Designing a nanobody against a Gem-associated protein 7-like target

The target is Gem-associated protein 7-like isoform X2 from the Asian citrus psyllid, Diaphorina citri, and the sequence used here may be just one domain of it. The site lies along the strand at the end of its chain and on the neighboring strands and loops.

Target sequence: MDVDRTSSRSDEEIAAEMREKFLKTMSSLSGQPCTINMFERTVVTAEFQGTNSDLTEFYVRNLKTPIGTFHEHALLRVDDIVDIEI

Starting nanobody: QVQLVESGGGVVQTGDSLMLSCTVSGHTFSIFAMGWFRQTPRKQREFVAAIFTRNGLPIYGNSVKGRFTVSRDNAKNMVYLRMNSLKPEDTAVYFCAVDLGGDGLQINVEQYDYWGQGTQVTVSS

In silico complex, binder last:
């Protein structure tokens, strides 16, 4: 296959850079406060911590539910989320 | 080279709706997220909305919640911003941006690797 691209970087190099950026940001981020609208009109608040590389899971801290339940650490399935407000 | 082209800006009245679109071309890289920011002449760029390209999950800034909707068409490498109930405060140059990495929050300008030139939105009283 003709891949005589004049690009200075391969797809593998870019993927590695994306992974490195992800790891650095996870280690340096303080939690970002956010409002997370879930299906079934469930609204929770939490501090964003990160996401996995497949974007299927959101890691949050200090999750508060509408009935007042508190979770210091939580993993939210992205399939259950409608949107996020910051 | 990578090009981001916004379109759909214009002059509208308070309460109107407007849809912006952004086409990304000239890249061979996977895009992690696409975002919209806005700027007035004397302020820093303000986060408006973003969307993850893999799963379509949207993120909104507090100033536009409930009024704006971000969506995407991965096959066309396009991202859209539907703006409803426009106010004079929404007057700004709107920029499209792409984030190639996933290691931070998409509300931060520093997360975005490529930017469009912007499209003006003006909302009259």
């Amino acid at each position: 296959m003709d891949v005589d691209r004049t690009s200075s970087r391969s797809d593998e190099e870019i993927a590695a850079e994306m992974r490195e950026k992800f790891l650095k940001t996870m280690s340096s981020l303080s939690g970002q406060p956010c409002t997370i609208n879930m299906f079934e009109r469930t609204v929770v608040t939490a501090e964003f911590q990160g996401t996995n590389s497949d974007l299927t899971e959101f890691y949050v801290r200090n999750l508060k539910t509408p009935i007042g339940t508190f979770h210091e650490h939580a993993l939210l399935r992205v399939d259950d989320i409608v949107d996020i407000e910051i | 080279q990578v090009q981001l082209v916004e379109s759909g800006g214009g002059v509208v009245q308070t309460g109107d709706s407007l849809m912006l679109s952004c086409t990304v071309s000239g890249h061979t890289f996977s895009i992690f997220a696409m975002g919209w920011f806005r700027q007035t002449p004397r302020k820093q760029r303000e986060f408006v909305a973003a969307i993850f390209t893999r799963n379509g999950l949207p993120i909104y800034g507090n100033s536009v919640k409930g009024r704006f909707t971000v969506s995407r068409d991965n096959a066309k490498n396009m991202v859209y911003l539907r703006m409803n109930s426009l106010k004079p405060e929404d007057t700004a140059v709107y920029f499209c941006a792409v984030d190639l990495g996933g290691d931070g929050l998409q509300i931060n300008v520093e997360q975005y690797d490529y930017w469009g030139q912007g499209t003006q939105v003006t909302v009259s009283s």

Numbering runs sequentially along each chain, with no antibody scheme. All structures here are computed, and every verdict on binding is a prediction drawn from a modeled interface, with nothing measured.

At the start, the nanobody's Pro58, Tyr60 and Asn62 make backbone hydrogen bonds along the target's Ile84 to Ile86, and its Lys65 forms a salt bridge with the target's Glu85. A script picks the mutations, making each variant from the running best, initially this starting design.

The first variant combines Leu57Phe, Pro58Arg and Ile107Val. In CDR2, Leu57 rests against the target's Phe58 and Ile81 and Pro58 against its Asp83, while Ile107 in CDR3 touches its Gln32 and Ile86. The variant comes out behind in the prediction. It has no reliable pose, so there are no new contacts to explain why.

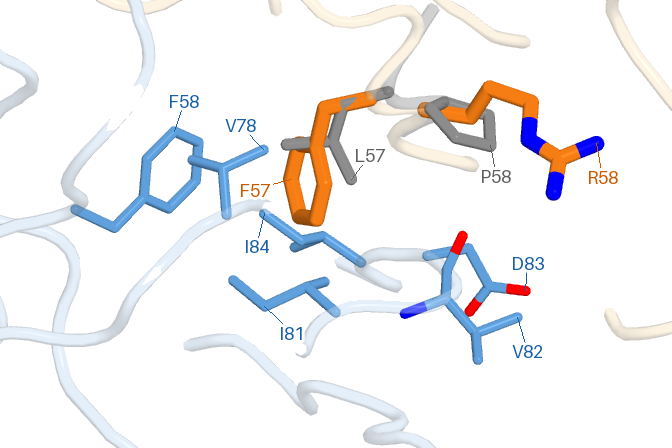
Leu57Phe and Pro58Arg overlaid on the earlier pose near the target's Phe58, Ile81 and Asp83, with old side chains gray, new ones orange and target residues blue. In every panel, a dashed line is a polar contact in that particular model; only those that persist from model to model count as bonds in the text.

Leu57Tyr changes the same leucine, together with Asp103Leu, whose aspartate lies against the target's Lys21 and Phe22. The prediction puts this pair behind, again without a dependable placement. A bulky ring at 57 or the loss of an acid near a lysine could be responsible.

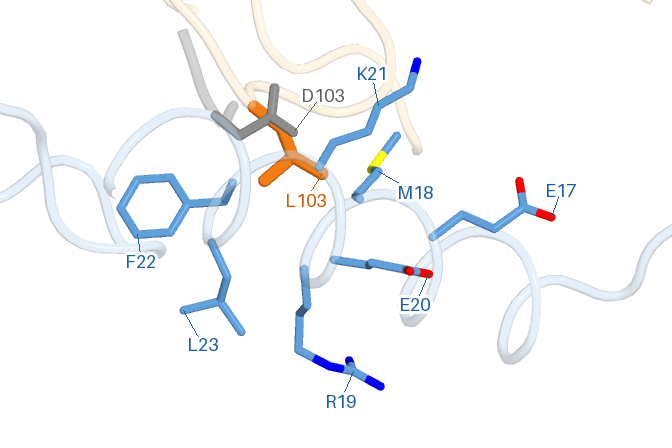
Asp103Leu overlaid on the earlier pose, near the target's Lys21 and Phe22.

Pro58Leu, on its own, replaces the proline that touches the target's Asp83 and hydrogen-bonds through its backbone to Ile84. The result is about level in the prediction, and the running best keeps proline. Leucine preserves both interactions, suggesting that the proline ring itself is not essential.

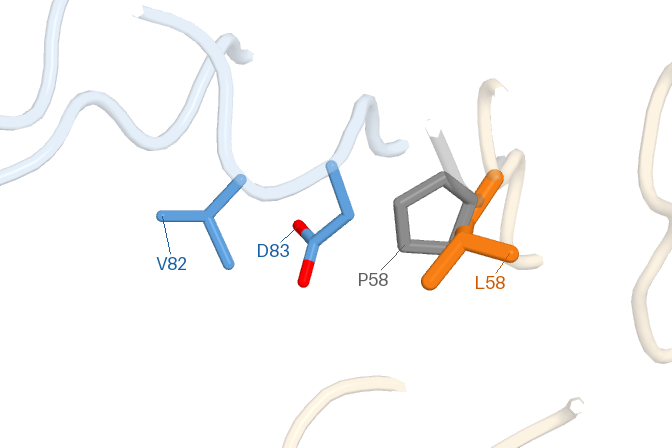
Pro58Leu beside the target's Val82 and Asp83.

Next come Phe29His, Pro58Ala and Ile59Asn. Phe29 has no lasting contact with the target, Pro58 pairs with its strand, and Ile59 sits against its Ile84 and Ile86. This variant falls behind in the prediction and finds no clear pose. A polar asparagine would be a poor partner for those isoleucines, though any of the mutations may contribute.

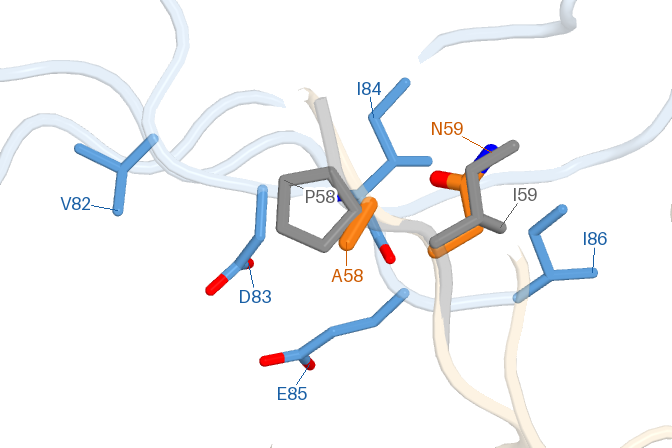
Ile59Asn and Pro58Ala overlaid on the earlier pose, along the target's Val82 to Ile86.

Pro58Ser revisits the proline next to the target's Asp83, alongside Gly101Trp at a glycine that only grazes the target's Lys21. Together they come out behind, with the modeled placement uncertain. Serine may loosen the paired strand, or tryptophan may not fit where glycine does.

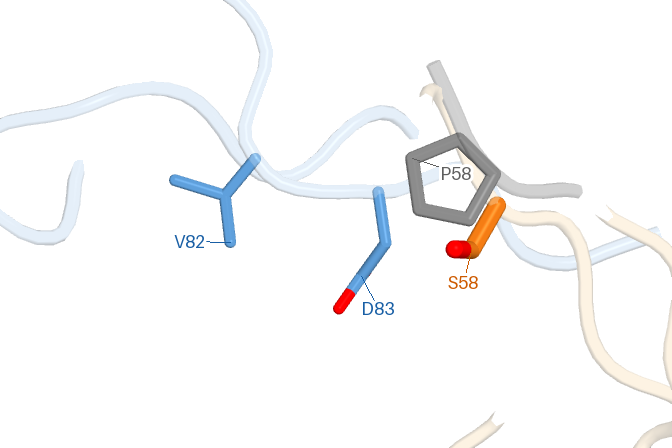
Pro58Ser near the target's Val82 and Asp83.

Leu57Gly removes the side chain touching the target's Phe58 and Ile81, and Asp113Gln alters a residue with no regular target contact. In the prediction, the variant trails the running best. No trustworthy pose emerges, but the missing hydrophobic side chain at 57 is a plausible cause.

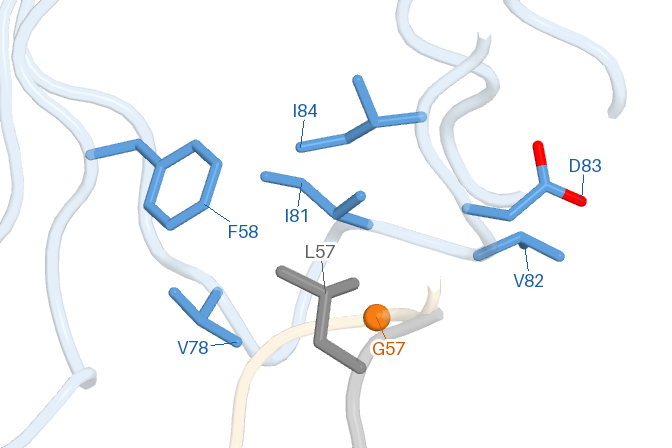
Leu57Gly overlaid on the earlier pose, near the target's Phe58 and Ile81.

Gly104Tyr and Ile107Pro both fall in CDR3, where Gly104 brushes the target's Thr25 and Ile107 meets its Gln32 and Ile86. This pair comes out ahead in the prediction and becomes the running best. The pose shifts, Tyr104 settles against Thr25, Pro107 keeps the isoleucine's partners, and the nanobody's Leu105 now reaches the target's Ile84. Proline restricts the backbone and may hold the loop in a useful shape, although its effect cannot be separated from the tyrosine's.

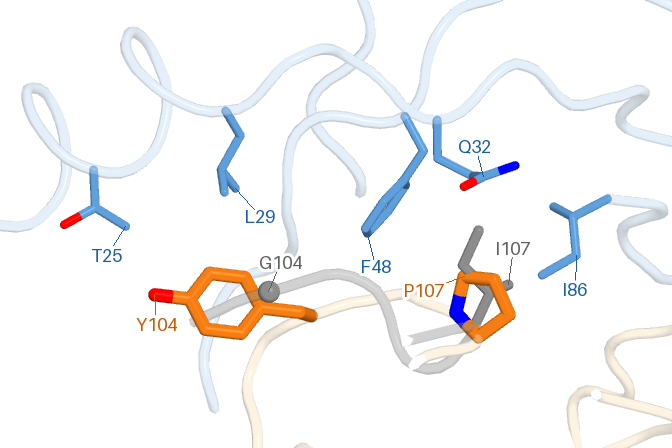
Gly104Tyr and Ile107Pro with the target's Thr25, Gln32 and Ile86.

The next variant makes Phe32Tyr, Asp99Ser and Tyr104Gly. Phe32 touches the target's Leu55, Asp99 has no persistent contact, and Tyr104 is the new residue against the target's Thr25. The prediction places it far ahead, and all three mutations carry forward. In another shifted pose, Tyr32 stays on Leu55, Ser99 remains without a steady partner, and Gly104 skims the target's Phe48. The nanobody's Leu105 gains the target's Phe58, while Pro107 loses Gln32. Tyrosine at 104 is evidently dispensable, and the gain may reflect a better overall seating that no single mutation can be credited with.

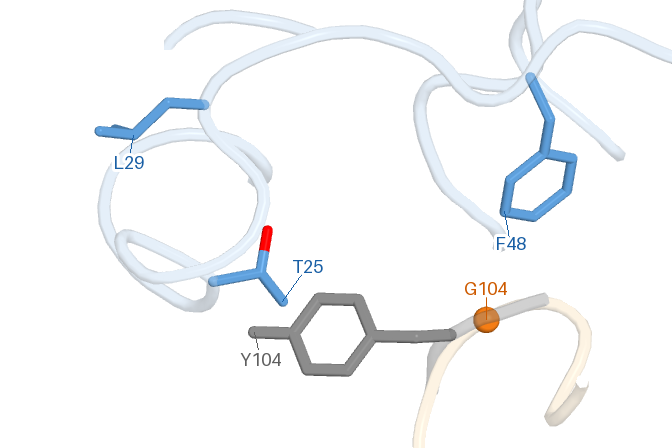
Tyr104Gly near the target's Thr25, Leu29 and Phe48.

Thr53Ser trims a methyl group from a CDR2 residue that makes no steady contact with the target. It comes out ahead in the prediction and joins the running best. Serine makes no steady contact either, and the nanobody's Leu105 loses the target's Phe58, so the contacts do not explain the gain.

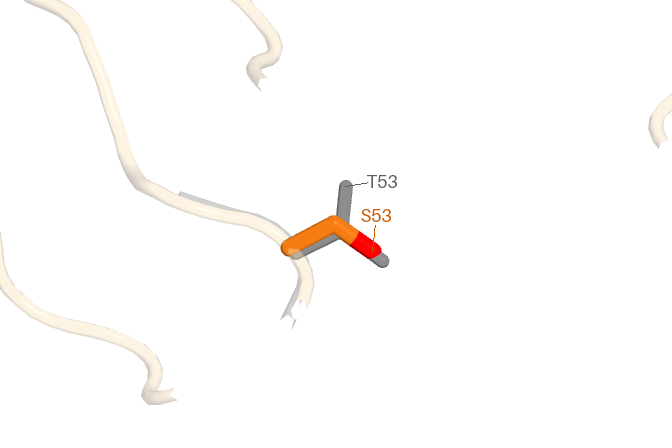
Thr53Ser, with no target residue close enough to draw.

Phe52Tyr and Pro58Thr follow. Phe52 now lies against the target's Leu55 and Phe58, and Pro58 still meets its Asp83 and Ile84. The variant lands far behind in the prediction. Tyr52 keeps only Leu55, and Thr58 keeps the backbone bond but leaves Asp83. The nanobody's Leu105 regains the target's Phe58, but Leu57 loses a contact with Ile84 and the Lys65 salt bridge disappears. An added hydroxyl may suit this greasy patch poorly, or threonine may disturb the strand pairing.

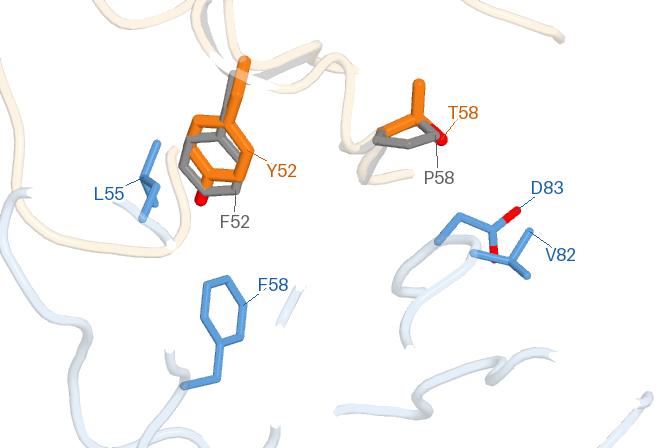
Pro58Thr and Phe52Tyr with the target's Leu55, Phe58 and Asp83.

Tyr32Met swaps the CDR1 ring on the target's Leu55 for a flexible chain. Methionine comes out behind in the prediction. It still touches Leu55, and the nanobody's Asn62 adds packing against the target's Ile86, so no lost contact accounts for the result. A rigid ring may simply support this edge better.

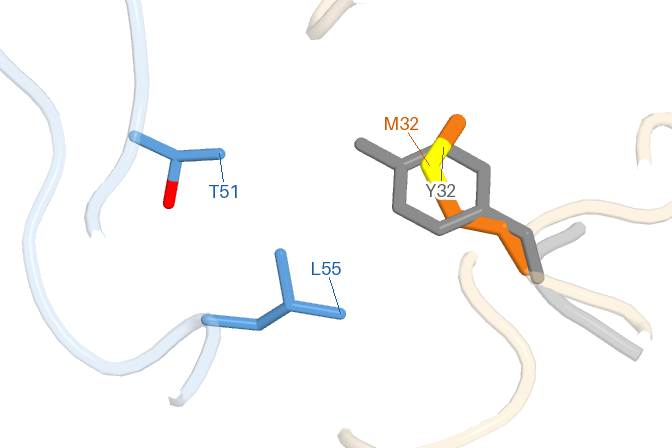
Tyr32Met beside the target's Thr51 and Leu55.

Arg54Phe and Leu57Phe put two rings into CDR2. Arg54 lies against the target's Asp54 and hydrogen-bonds to its backbone, while Leu57 touches the target's Phe58, Ile81 and Ile84. Predicted binding comes out far behind. The pose moves, with Phe54 reaching the target's Met18, Arg19 and Phe22, and Phe57 adding Phe22 and Asp83. The nanobody's Tyr32 leaves the target's Leu55 for Met18 and Lys21, and Phe52 loses both its partners. The new contacts seem a poor trade for the original arrangement.

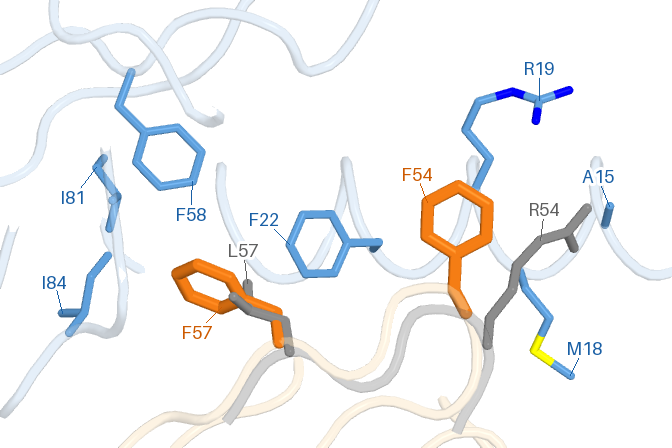
Leu57Phe and Arg54Phe near the target's Met18, Arg19, Phe22 and Phe58, with the old binder overlaid on the new pose.

Pro58Lys changes the proline beside the target's Asp83, and Leu105Met changes a leucine nestled among the target's Gln32, Cys34, Phe48 and Ile84. The prediction leaves this variant far behind. Lys58 retains the backbone bond but neither packs against Asp83 nor forms a salt bridge with it. Met105 exchanges Cys34 for Ile86, perhaps fitting less snugly than branched leucine, but either mutation could carry the cost.

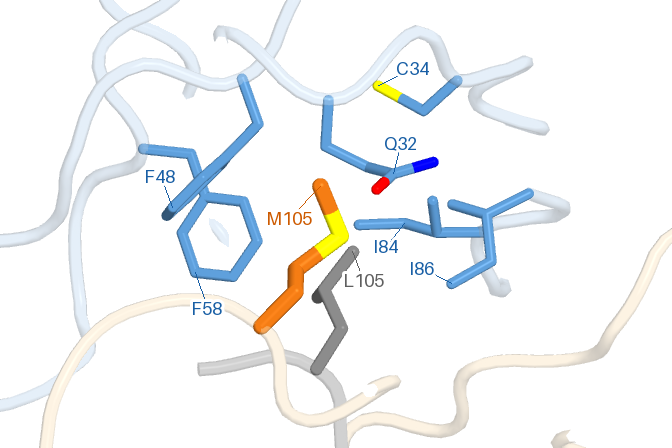
Leu105Met among the target's Gln32, Cys34, Phe48, Ile84 and Ile86.

Leu105Trp changes only that leucine, in its hollow by the target's Cys34, Phe48 and Ile84. It comes out far behind in the prediction. Tryptophan touches Gln32, Phe48 and Ile86 but misses Cys34 and Ile84, which suggests that it is too large to sit where leucine does. Both replacements at 105 lose Cys34, so shape appears to matter as well as hydrophobicity.

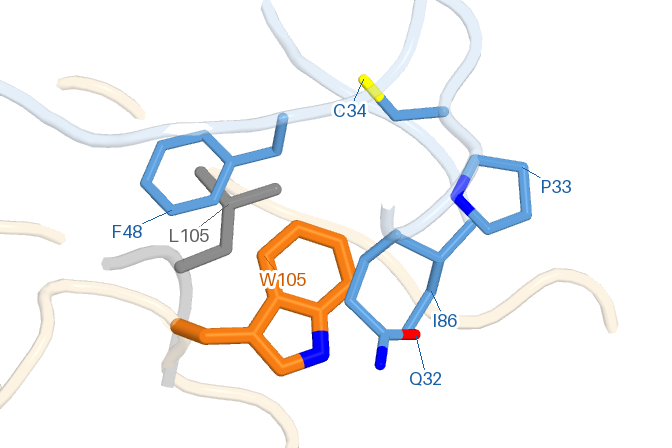
Leu105Trp near the target's Gln32, Cys34, Phe48 and Ile86, with the old binder overlaid on the new pose.

Another variant joins Pro58Arg, Leu100Phe and Pro107Ile. Pro58 touches the target's Asp83, Leu100 has no consistent partner, and Pro107 rests on the target's Ile86. The combination finishes far behind in the prediction. Arg58 forms a salt bridge with Asp83, Phe100 finds no partner, and Ile107 moves to the target's Leu29 as the pose shifts. The nanobody's Leu57 and Leu105 gain the target's Val78 and Phe58 respectively, but Tyr32 loses Leu55, Phe52 loses Phe58 and Leu105 loses Ile84. The charge pair apparently cannot make up for the disrupted packing.

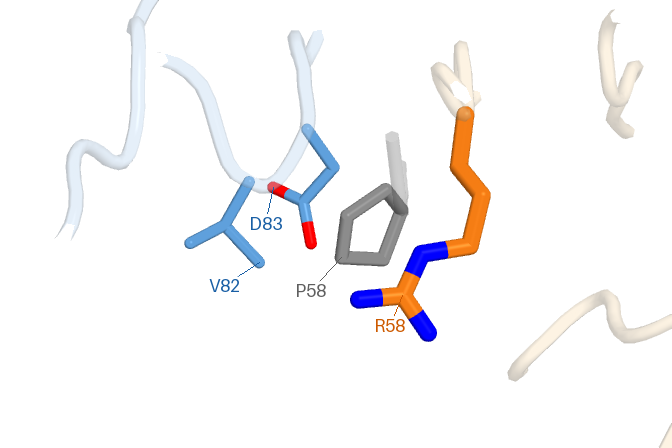
Pro58Arg beside the target's Val82 and Asp83.

Phe52Ile, Asn55Leu and Leu57Val rework CDR2. Phe52 and Leu57 both touch the target's Phe58, and Asn55 hydrogen-bonds to the backbone of the target's Leu55. This set comes out behind in the prediction. The new leucine packs against the target's Leu55, Phe58 and Val78, but the hydrogen bond is gone, Ile52 has no steady contact and Val57 keeps only Ile84. The nanobody's Tyr32, Arg54 and Ile59 also lose packing. The smaller side chains at 52 and 57 probably give up reach that the leucine cannot replace.

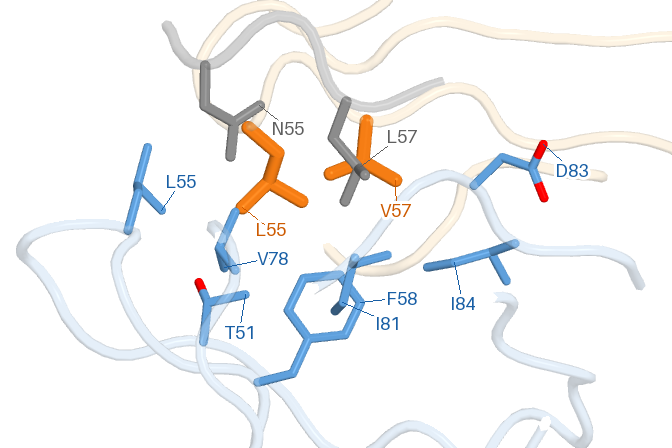
Leu57Val and Asn55Leu near the target's Leu55, Phe58, Val78 and Ile84.

Arg54Tyr replaces the arginine bonded to the backbone of the target's Asp54, and Pro107Leu replaces the proline on its Ile86. In the prediction, the pair falls far behind. The pose shifts and Tyr54 meets the target's Arg19, Phe22 and Leu55. Leu107 keeps Ile86, but the nanobody's Phe47 loses it, and Phe52 again loses both partners. The resemblance to the Arg54Phe variant suggests that a ring at 54 draws the loop out of place, though neither ring is tested alone.

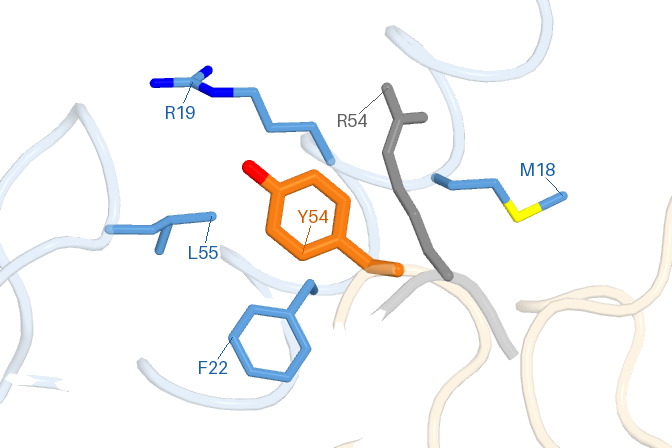
Arg54Tyr near the target's Arg19, Phe22 and Leu55, with the old binder overlaid on the new pose.

The best design overall carries Phe32Tyr, Thr53Ser, Asp99Ser and Ile107Pro, with position 104 back at glycine. It comes out far ahead of the start in the prediction, and its modeled interface is moderately confident.

Final nanobody: QVQLVESGGGVVQTGDSLMLSCTVSGHTFSIYAMGWFRQTPRKQREFVAAIFSRNGLPIYGNSVKGRFTVSRDNAKNMVYLRMNSLKPEDTAVYFCAVSLGGDGLQPNVEQYDYWGQGTQVTVSS

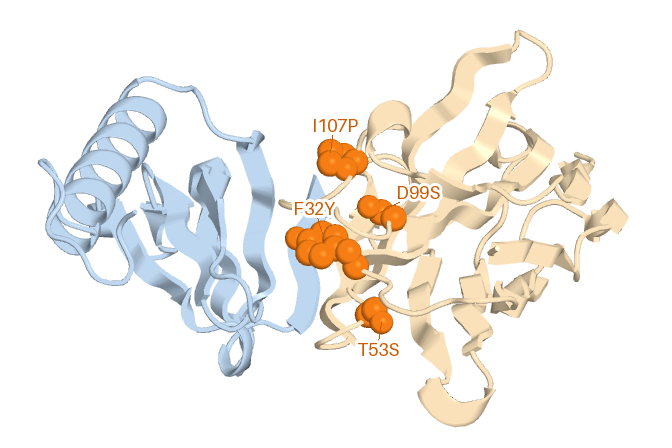
The whole final complex, with the target pale blue, the nanobody pale orange and side chains that differ from the start as orange spheres.

Against this target, the predictions favor a binder that pairs with the terminal strand through the backbone of its positions 58, 60 and 62, with Ile59 against the target's Ile84 and Ile86 and Lys65 against its Glu85. Proline and leucine both serve at 58. Around the target's Leu55 and Phe58, the favored design has aromatic rings at 32 and 52 and a medium-sized leucine at 57, with polar Arg54 and Asn55 bonding to the target's loop backbone. In CDR3, the predictions favor leucine at 105, fitted against the target's Cys34, Phe48 and Ile84, and proline at 107 beside its Ile86.

The clearest things to avoid are tryptophan at 105 and methionine at 32. Rings at 54 or 57, smaller residues at 57, charges at 58 and replacements for Pro107 also look unfavorable, though that evidence comes from combined mutations. The predictions give little reward for new contacts that displace the existing packing around the target's Leu55, Phe58 and Ile84.